Target, a four helix bundle protein from Bacteroidota: MQNFKELHIWQESMELVKEIYIITSAYPEAEKFGLVQQMRRAAVSIPSNIAEGAGRNSLLEFKRFLTISISSSNELETQLGISEMMDFIEEDVSKELQHKINILRKRVYSFIKAIDHSTNTISKT

Starting design, a minibinder of 64 residues: NKKYINKVISEVIETLKMLYAVQNGEKKDVDIKKIFGDDDDEDLTVQDAIEILEDLLIVLLQMQ

Predicted structure:
């Protein structure tokens, strides 16, 4: 069994998915197969790629999957901005979720840096 | 291979002990940039650094 469920970045990304499903459930019916479907797909991709990378027995492979998670977070942030522009969500809700996305992305990015720092230090000795 | 993984694990554990001490009020502060190298890592809190390193430790322990 993989221990990816113990990772803070996975747990936080799972909570983000829940929040996206909640807010998109109130979107107009016309968006069901448009923005709603796209946002939910992007949100789910974040923890899915963290879990996929954690299942690799390679820090280099893990970094590759974490990069995909970061890309998905950028996509989701864009879609959240579109949601705000269309008045599908309140401005304060949008700002709060954008902040959570930025925090998560920063933690994933810092995790990649920690991998790089650790591997570079060891490979030089 | 396991030799250098264990060395990285030891370094991560020592860093976590220092961060826990800061969090518990036993030490006043720590330079987060020093922990993650010379990169521009502004805005990380002590709690952020702890969680990142705990995640790294989980991954490294799986590789033993």
């Amino acid at each position: 069994m993989q221990n990816f469920k113990e990772l803070h970045i996975w747990q936080e990304s799972m909570e983000l998915v829940k929040e996206i499903y909640i807010i998109t459930s109130a979107y107009p019916e016309a968006e069901k197969f448009g923005l709603v479907q796209q946002m939910r797909r992007a949100a789910v991709s974040i923890p899915s790629n963290i879990a996929e990378g954690a299942g690799r027995n390679s820090l280099l492979e893990f970094k590759r999957f974490l990069t995909i998670s970061i890309s998905s977070s950028n996509e989701l942030e864009t879609q959240l901005g579109i949601s705000e522009m269309m008045d599908f969500i309140e401005e304060d809700v949008s700002k709060e979720l954008q902040h959570k996305i930025n925090i998560l992305r920063k933690r994933v990015y810092s995790f990649i840096k920690a991998i790089d720092h650790s591997t570079n230090t060891i490979s030089k000795t | 291979n396991k030799k250098y993984i264990n060395k990285v694990i030891s370094e991560v554990i020592e860093t976590l002990k220092m961060l826990y001490a800061v969090q518990n009020g036993e030490k006043k502060d720590v330079d987060i940039k020093k922990i993650f190298g010379d990169d521009d890592d502004e805005d990380l809190t002590v709690q952020d650094a702890i969680e990142i390193l705990e995640d790294l430790l989980i991954v490294l322990l799986q590789m033993q």

Every complex described here was modelled, and every binding outcome was predicted from those models rather than measured.

The site combined a nonpolar patch (target L7, L59, F62, F111 and A114) with a basic edge (K106, R107 and K113). The binder's third helix laid I52, L56, V59, L60 and M63 on the patch, while its D55 hydrogen-bonded to target H8 and I9. Acidic residues in that helix and the preceding loop paired with the basic edge. Binder F36, on the second helix, rested on target A114, and the first helix leaned on target I122.

## Variant 1: D38T and V59I

With D38T and V59I, the design was predicted to bind better than the start. In the binder's loop, T38 formed a hydrogen bond to target K113, where D38 had lacked a steady partner. On the third helix, I59 kept valine's contacts with target L7 and F62 and also reached A54, plausibly filling more of the patch. Either swap could have been responsible, and both were carried forward in what became the current lead.

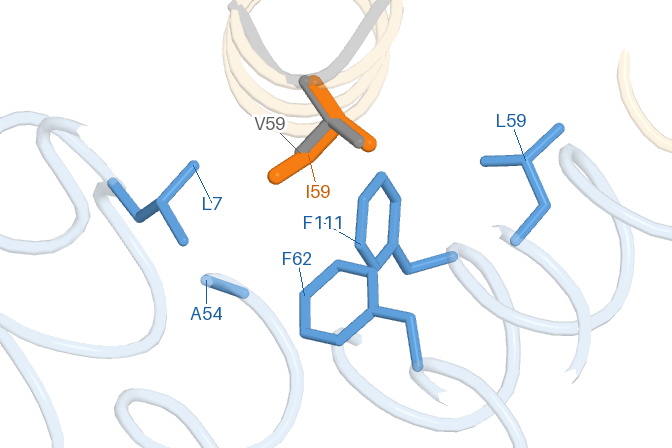
V59I beside target L7, A54 and F62, with the old side chain gray, the new one orange and the target residues blue. Each close-up shows one of several predicted models, with close polar atoms joined by dashes; only those that persist from model to model count as bonds in the text.

## Variant 2: L56Y

The single swap L56Y improved predicted binding. This third-helix leucine had rested on target F111 and A114. Tyrosine kept both, added I115 and hydrogen-bonded to S118. A large ring with a polar tip probably suited a nonpolar surface bordered by a serine. Binder Y4 also gained a hydrogen bond to target T119, and Y56 joined the current lead.

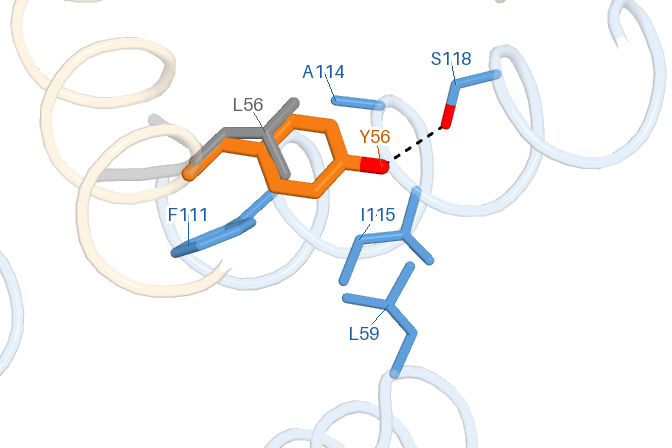
L56Y among target F111, A114, I115 and S118.

## Variant 3: I59Y

With I59Y, the modelled interface deteriorated. Tyrosine kept target A54 and F62, reached L59 and hydrogen-bonded to the backbone of R56 and S58, but gave up L7. Binder L60 also lost its contact with target L59. The ring may have been too bulky for a space that accepted valine and isoleucine, so I59 stayed.

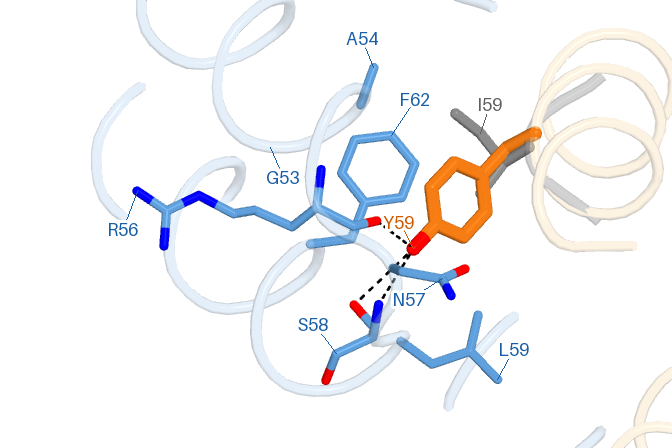
I59Y with target A54, R56, S58, L59 and F62.

## Variant 4: K7R, V8A and I58M

Combining K7R, V8A and I58M reduced predicted binding. On the binder's first helix, R7 only grazed target I122 and A8 only grazed S118, where the old residues had packed against them. On the third helix, M58 kept target E6 but traded L7 for N3. Poorer packing in either region could explain the result, and none of the swaps was kept.

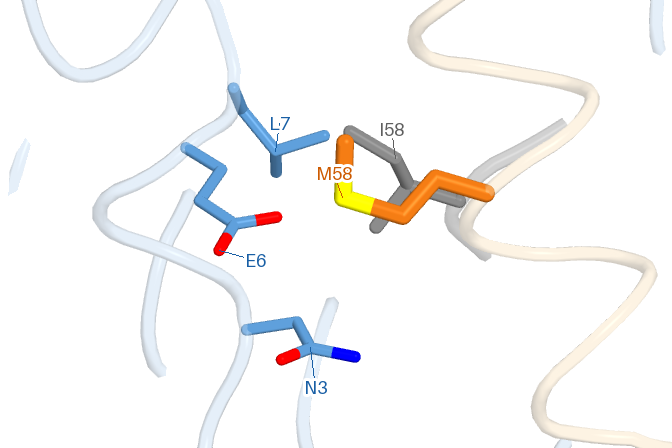
I58M near target N3, E6 and L7.

## Variant 5: F36R

The F36R variant was predicted to bind worse than the current lead. Phenylalanine on the second helix had covered target A114, whereas arginine merely brushed H117. A flexible, charged side chain was probably a poor substitute for a ring over that small nonpolar residue. F36 was retained.

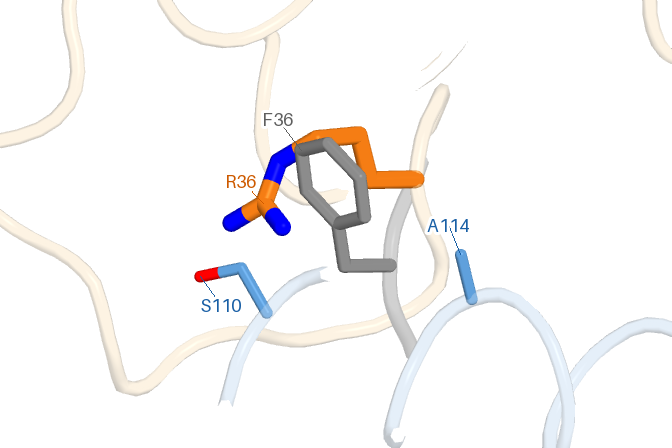
F36R beside target S110 and A114.

## Variant 6: M63E

Predicted binding was reduced by M63E. Near the end of the third helix, methionine had lain across target N57, S58 and L59. Glutamate kept N57 and hydrogen-bonded to the S58 backbone, but lost L59. The new bond apparently did not repay the lost nonpolar contact, and the swap was dropped.

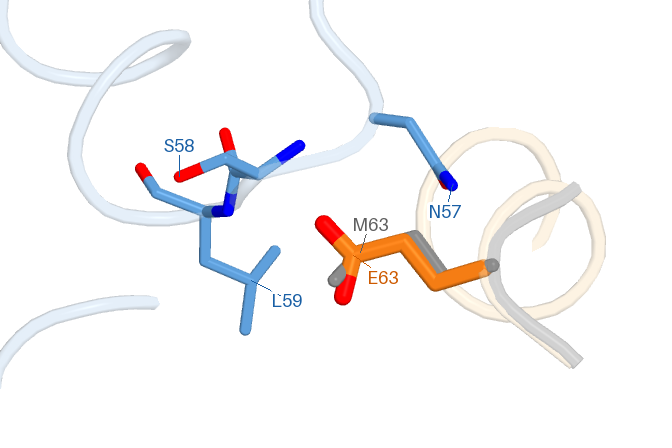
M63E with target N57, S58 and L59.

## Variant 7: D55I

After D55I, the design was predicted to bind far worse. It could not be placed reliably on the target, so its contacts were unknown. In the current lead, this third-helix aspartate sat against target L7, H8 and F111, hydrogen-bonding to the H8 side chain and the backbone of H8 and I9. An isoleucine side chain cannot form such bonds, which was the likely problem. D55 stayed.

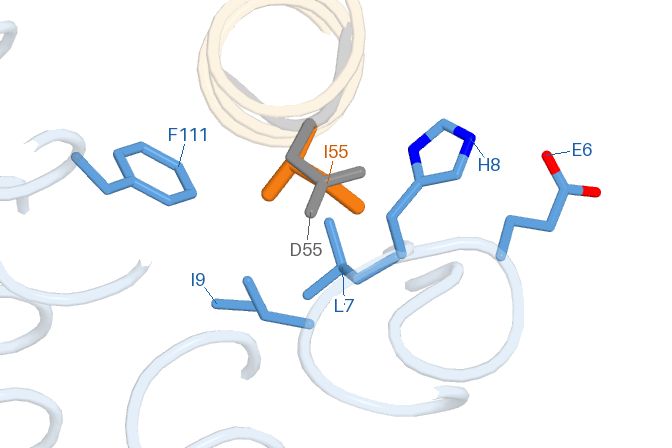
D55I laid onto the earlier design's pose, near target L7, H8, I9 and F111.

## Variant 8: E11A, F36H and L60F

Together, E11A, F36H and L60F greatly reduced predicted binding. In the current lead, binder E11 had touched target I122, F36 had covered target A114, and L60 had met target L59. The variant thus altered a contact on each helix, but it gave no trustworthy complex from which to tell which mattered. All were discarded.

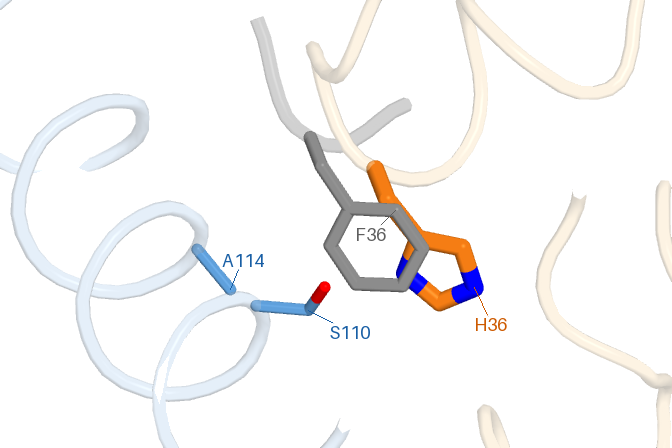
F36H laid onto the earlier design's pose, beside target S110 and A114.

## Variant 9: Y4M and L60R

The modelled interface deteriorated sharply with Y4M and L60R. Binder Y4 had hydrogen-bonded to target T119 and leaned on I122. Methionine found no lasting partner, and binder K7 lost I122 as well. R60 still touched target L59, as leucine had, but brought a charge to a nonpolar neighbour. Either that charge or a loosened first helix could have been costly, and neither swap was kept.

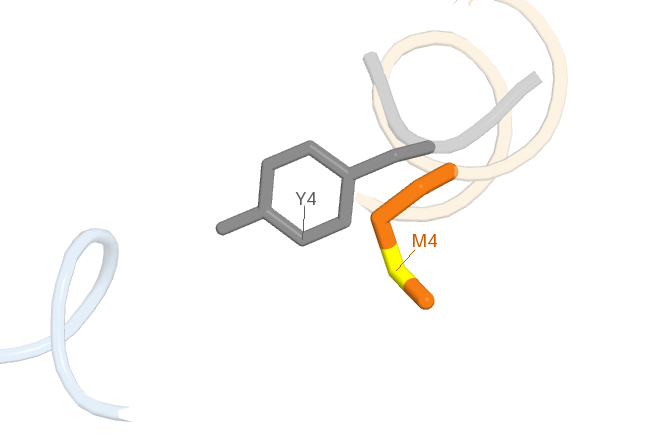
Y4M with the old binder laid onto the new pose and no target residue close enough to draw.

## Variant 10: V8L, D40N and E51D

Predicted binding was improved by V8L, D40N and E51D. On the first helix, V8 had touched only target S118 in the current lead, whereas leucine spanned S118, T119 and I122. In the loop, D40 had skimmed target Y109 and K113, while asparagine settled against both and hydrogen-bonded to S110. On the third helix, D51 preserved glutamate's contact with target H8 and salt bridge to R107, though it lay near the similarly charged E12.

Fuller packing at binder positions 8 and 40 may have outweighed losses elsewhere, including the hydrogen bonds from Y4 to target T119 and from D55 to the target H8 side chain. No swap was tested alone, and all three entered the current lead.

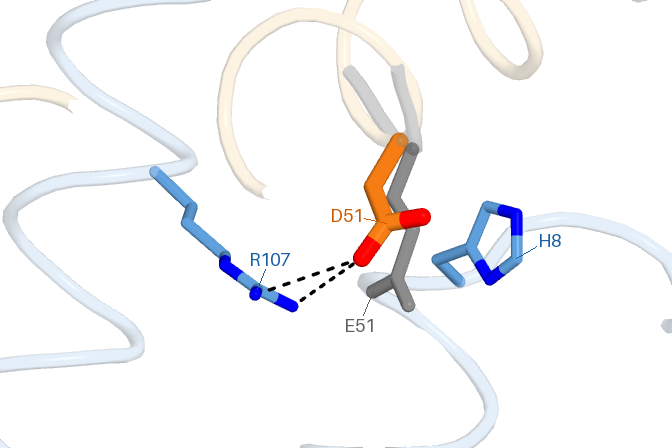
E51D with target H8 and R107.

## Variant 11: I52F

On its own, I52F left the design predicted to bind far worse. This third-helix isoleucine had fitted against target R107, S110 and F111. Phenylalanine kept only F111 and shifted toward A114, while binder K7 and L8 came away from target I122. The larger ring may have disturbed the seating of the whole binder. I52 remained.

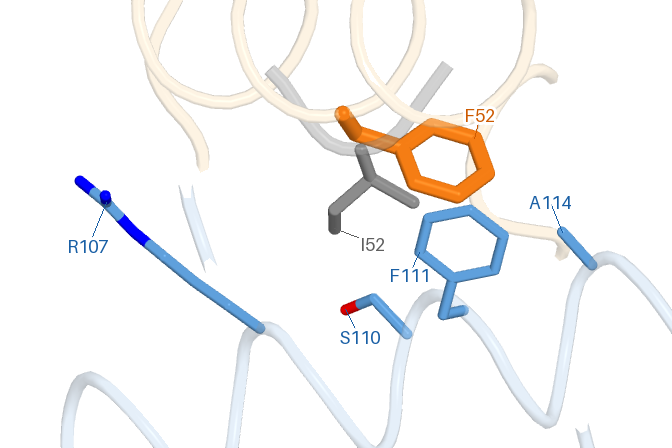
I52F among target R107, S110, F111 and A114.

## Variant 12: I35V, D41V and E42D

With I35V, D41V and E42D, predicted binding was essentially unchanged. Position 35 on the second helix only grazed target H117 before and after. In the loop, V41 gained a contact with target S110 that aspartate had lacked, while D42 lost glutamate's contacts with K106 and Y109. Binder D43 gained a salt bridge and D39 lost one, suggesting a loop able to exchange partners at little cost. The current lead stood.

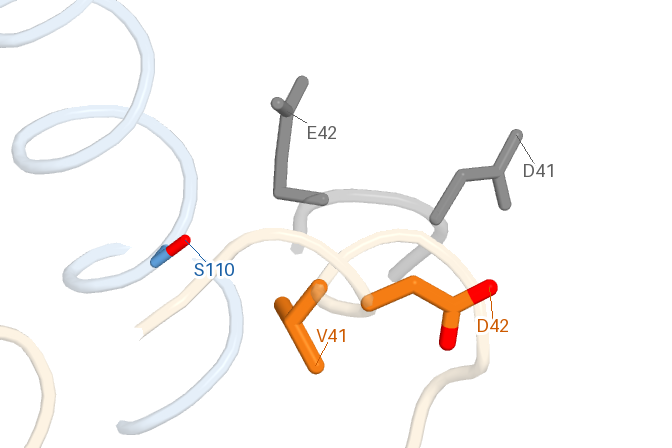
E42D and D41V with target S110, the old binder laid onto the new pose.

## Variant 13: L8A and L60R

Pairing L8A with L60R reduced predicted binding by a wide margin. Alanine lost leucine's hold on target S118, T119 and I122, and binder K7 slipped off I122. R60 stayed against target L59 and added a hydrogen bond to S118. Both A8 and R60 had appeared in earlier unfavorable variants, but never alone, so the blame could not be divided. Neither was adopted.

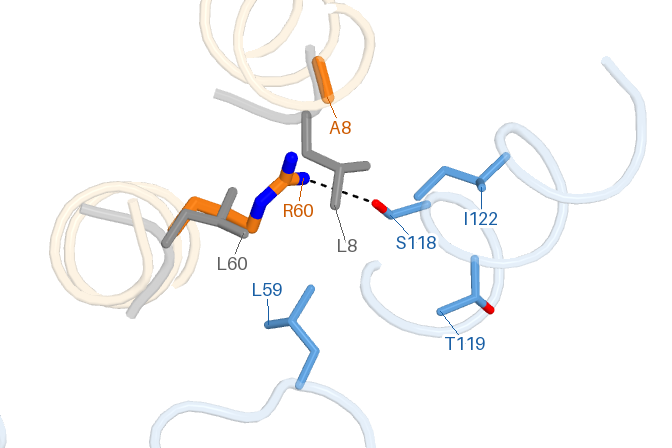
L8A and L60R with target L59, S118, T119 and I122.

## Variant 14: K34N, D43W and L44N

The variant carrying K34N, D43W and L44N was predicted to bind worse. Binder K34, on the second helix, and D43, in the loop, had made backbone hydrogen bonds to target H117 and K106 respectively, and L44 had nestled against K106 and S110. None of the replacements held a steady contact. Because backbone bonds disappeared too, this stretch had probably shifted. The swaps were set aside.

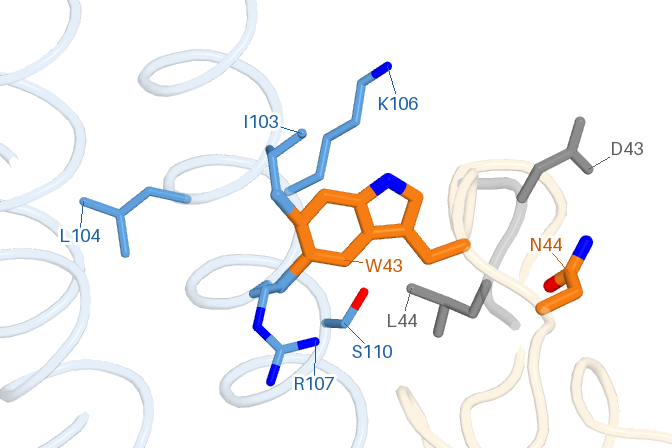
D43W and L44N near target K106, R107 and S110.

## Variant 15: D55S

The swap D55S made the modelled interface deteriorate. Serine still touched target L7 and F111 and bonded to the H8 backbone, but lost the bond to I9 and the packing against H8. A short hydroxyl side chain seemed to do part of aspartate's job, consistent with a milder setback than isoleucine had caused. D55 was kept.

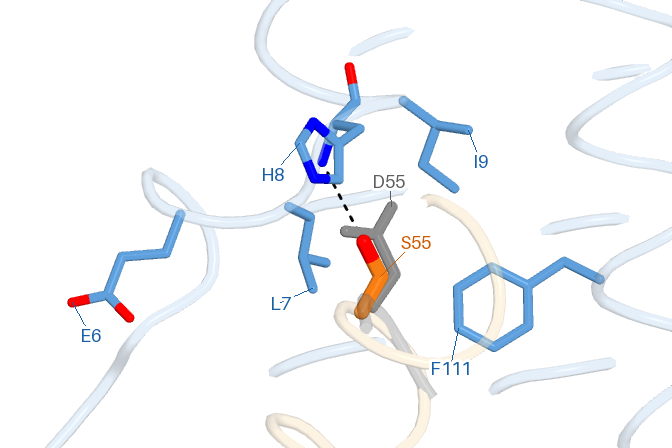
D55S beside target L7, H8, I9 and F111.

## Variant 16: K7H, K34E and D51G

Predicted binding stayed about level after K7H, K34E and D51G. Binder H7 preserved the contact with target I122, and E34 the backbone hydrogen bond to H117. G51 barely reached target H8 and lost the R107 salt bridge, but also removed an acid from beside E12. Those effects may have cancelled, although the other swaps left this uncertain. The current lead was not replaced.

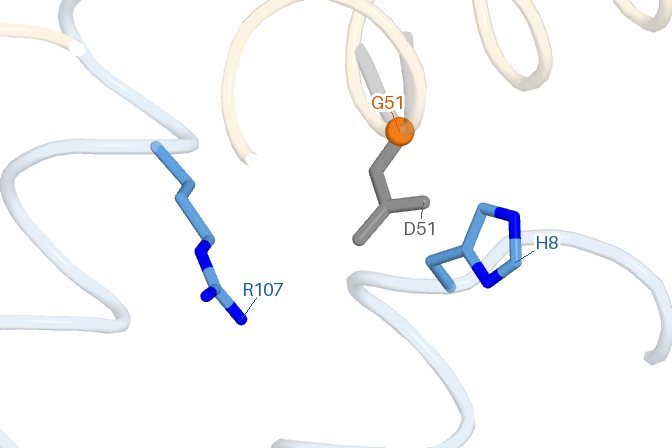
D51G with target H8 and R107.

## Variant 17: M63L

The M63L variant was predicted to bind about as well as the current lead. Leucine lost methionine's contact with target S58 but kept N57 and L59. Set beside the glutamate result, this suggested that nonpolar contact with target L59 mattered more than the exact shape of the side chain. M63 stayed.

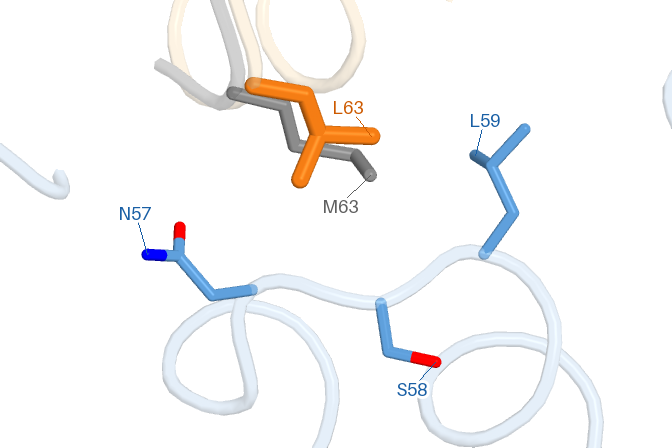
M63L near target N57, S58 and L59.

## Variant 18: E42R

Reversing a loop charge with E42R left predicted binding practically unchanged. Glutamate had lain against target K106 and Y109, whereas arginine had no stable partner, and binder D39 lost its salt bridge to target K113. The contacts did not explain why these losses cost so little, though the earlier tolerance of D42 also pointed to a permissive position. The swap was not carried forward.

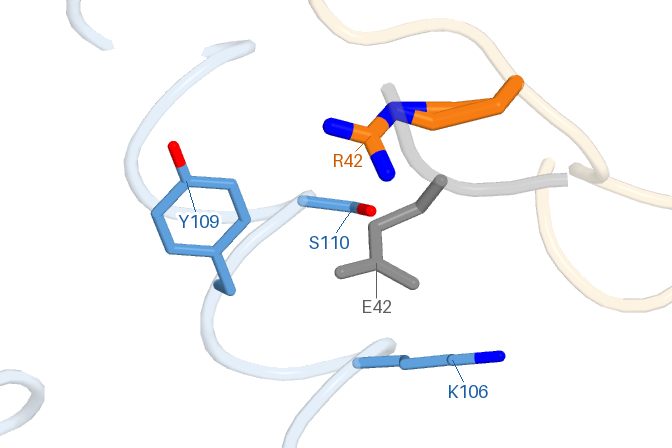
E42R with target K106, Y109 and S110.

## The final design

The best design overall was variant 10: NKKYINKLISEVIETLKMLYAVQNGEKKDVDIKKIFGTDNDEDLTVQDAIDILEDYLIILLQMQ

It carried V8L, D38T, D40N, E51D, L56Y and V59I. Its interface was modelled with confidence, and it was predicted to bind far better than the start.

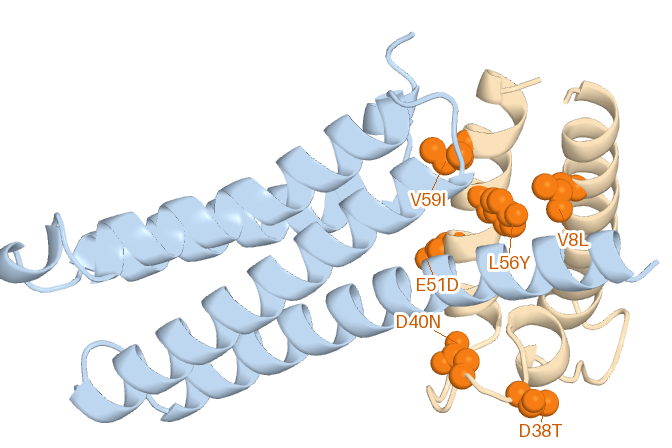
The whole final complex, with the target pale blue, the binder pale orange and the side chains that differ from the start as orange spheres.

## What this target wants

The predictions favored a closely fitted third helix, where single swaps gave the clearest evidence. Binder position 55 did best with aspartate bonded to the backbone of target H8 and I9, and position 56 with tyrosine reaching from target F111 to S118. Isoleucine suited binder positions 52 and 59, where aromatic rings reduced predicted binding. Position 63 accepted methionine or leucine against target L59 but fared worse with glutamate. On the second helix, phenylalanine at 36 was preferred to arginine for covering target A114.

Less directly, the combined swaps favored binder Y4 and L8 against target T119 and I122, binder L60 against target L59, and a loop retaining N40, D43 and L44 along the basic edge. Binder position 42 was tolerant, and the salt bridge from position 51 appeared dispensable in the one combination that removed it.

The predictions argued against removing the aspartate at 55, crowding 52 or 59, and putting charges in place of nonpolar contacts. Several variants gained a hydrogen bond while losing packing and were predicted to bind worse, so the favored approach was to add polar bonds while keeping the nonpolar fit intact.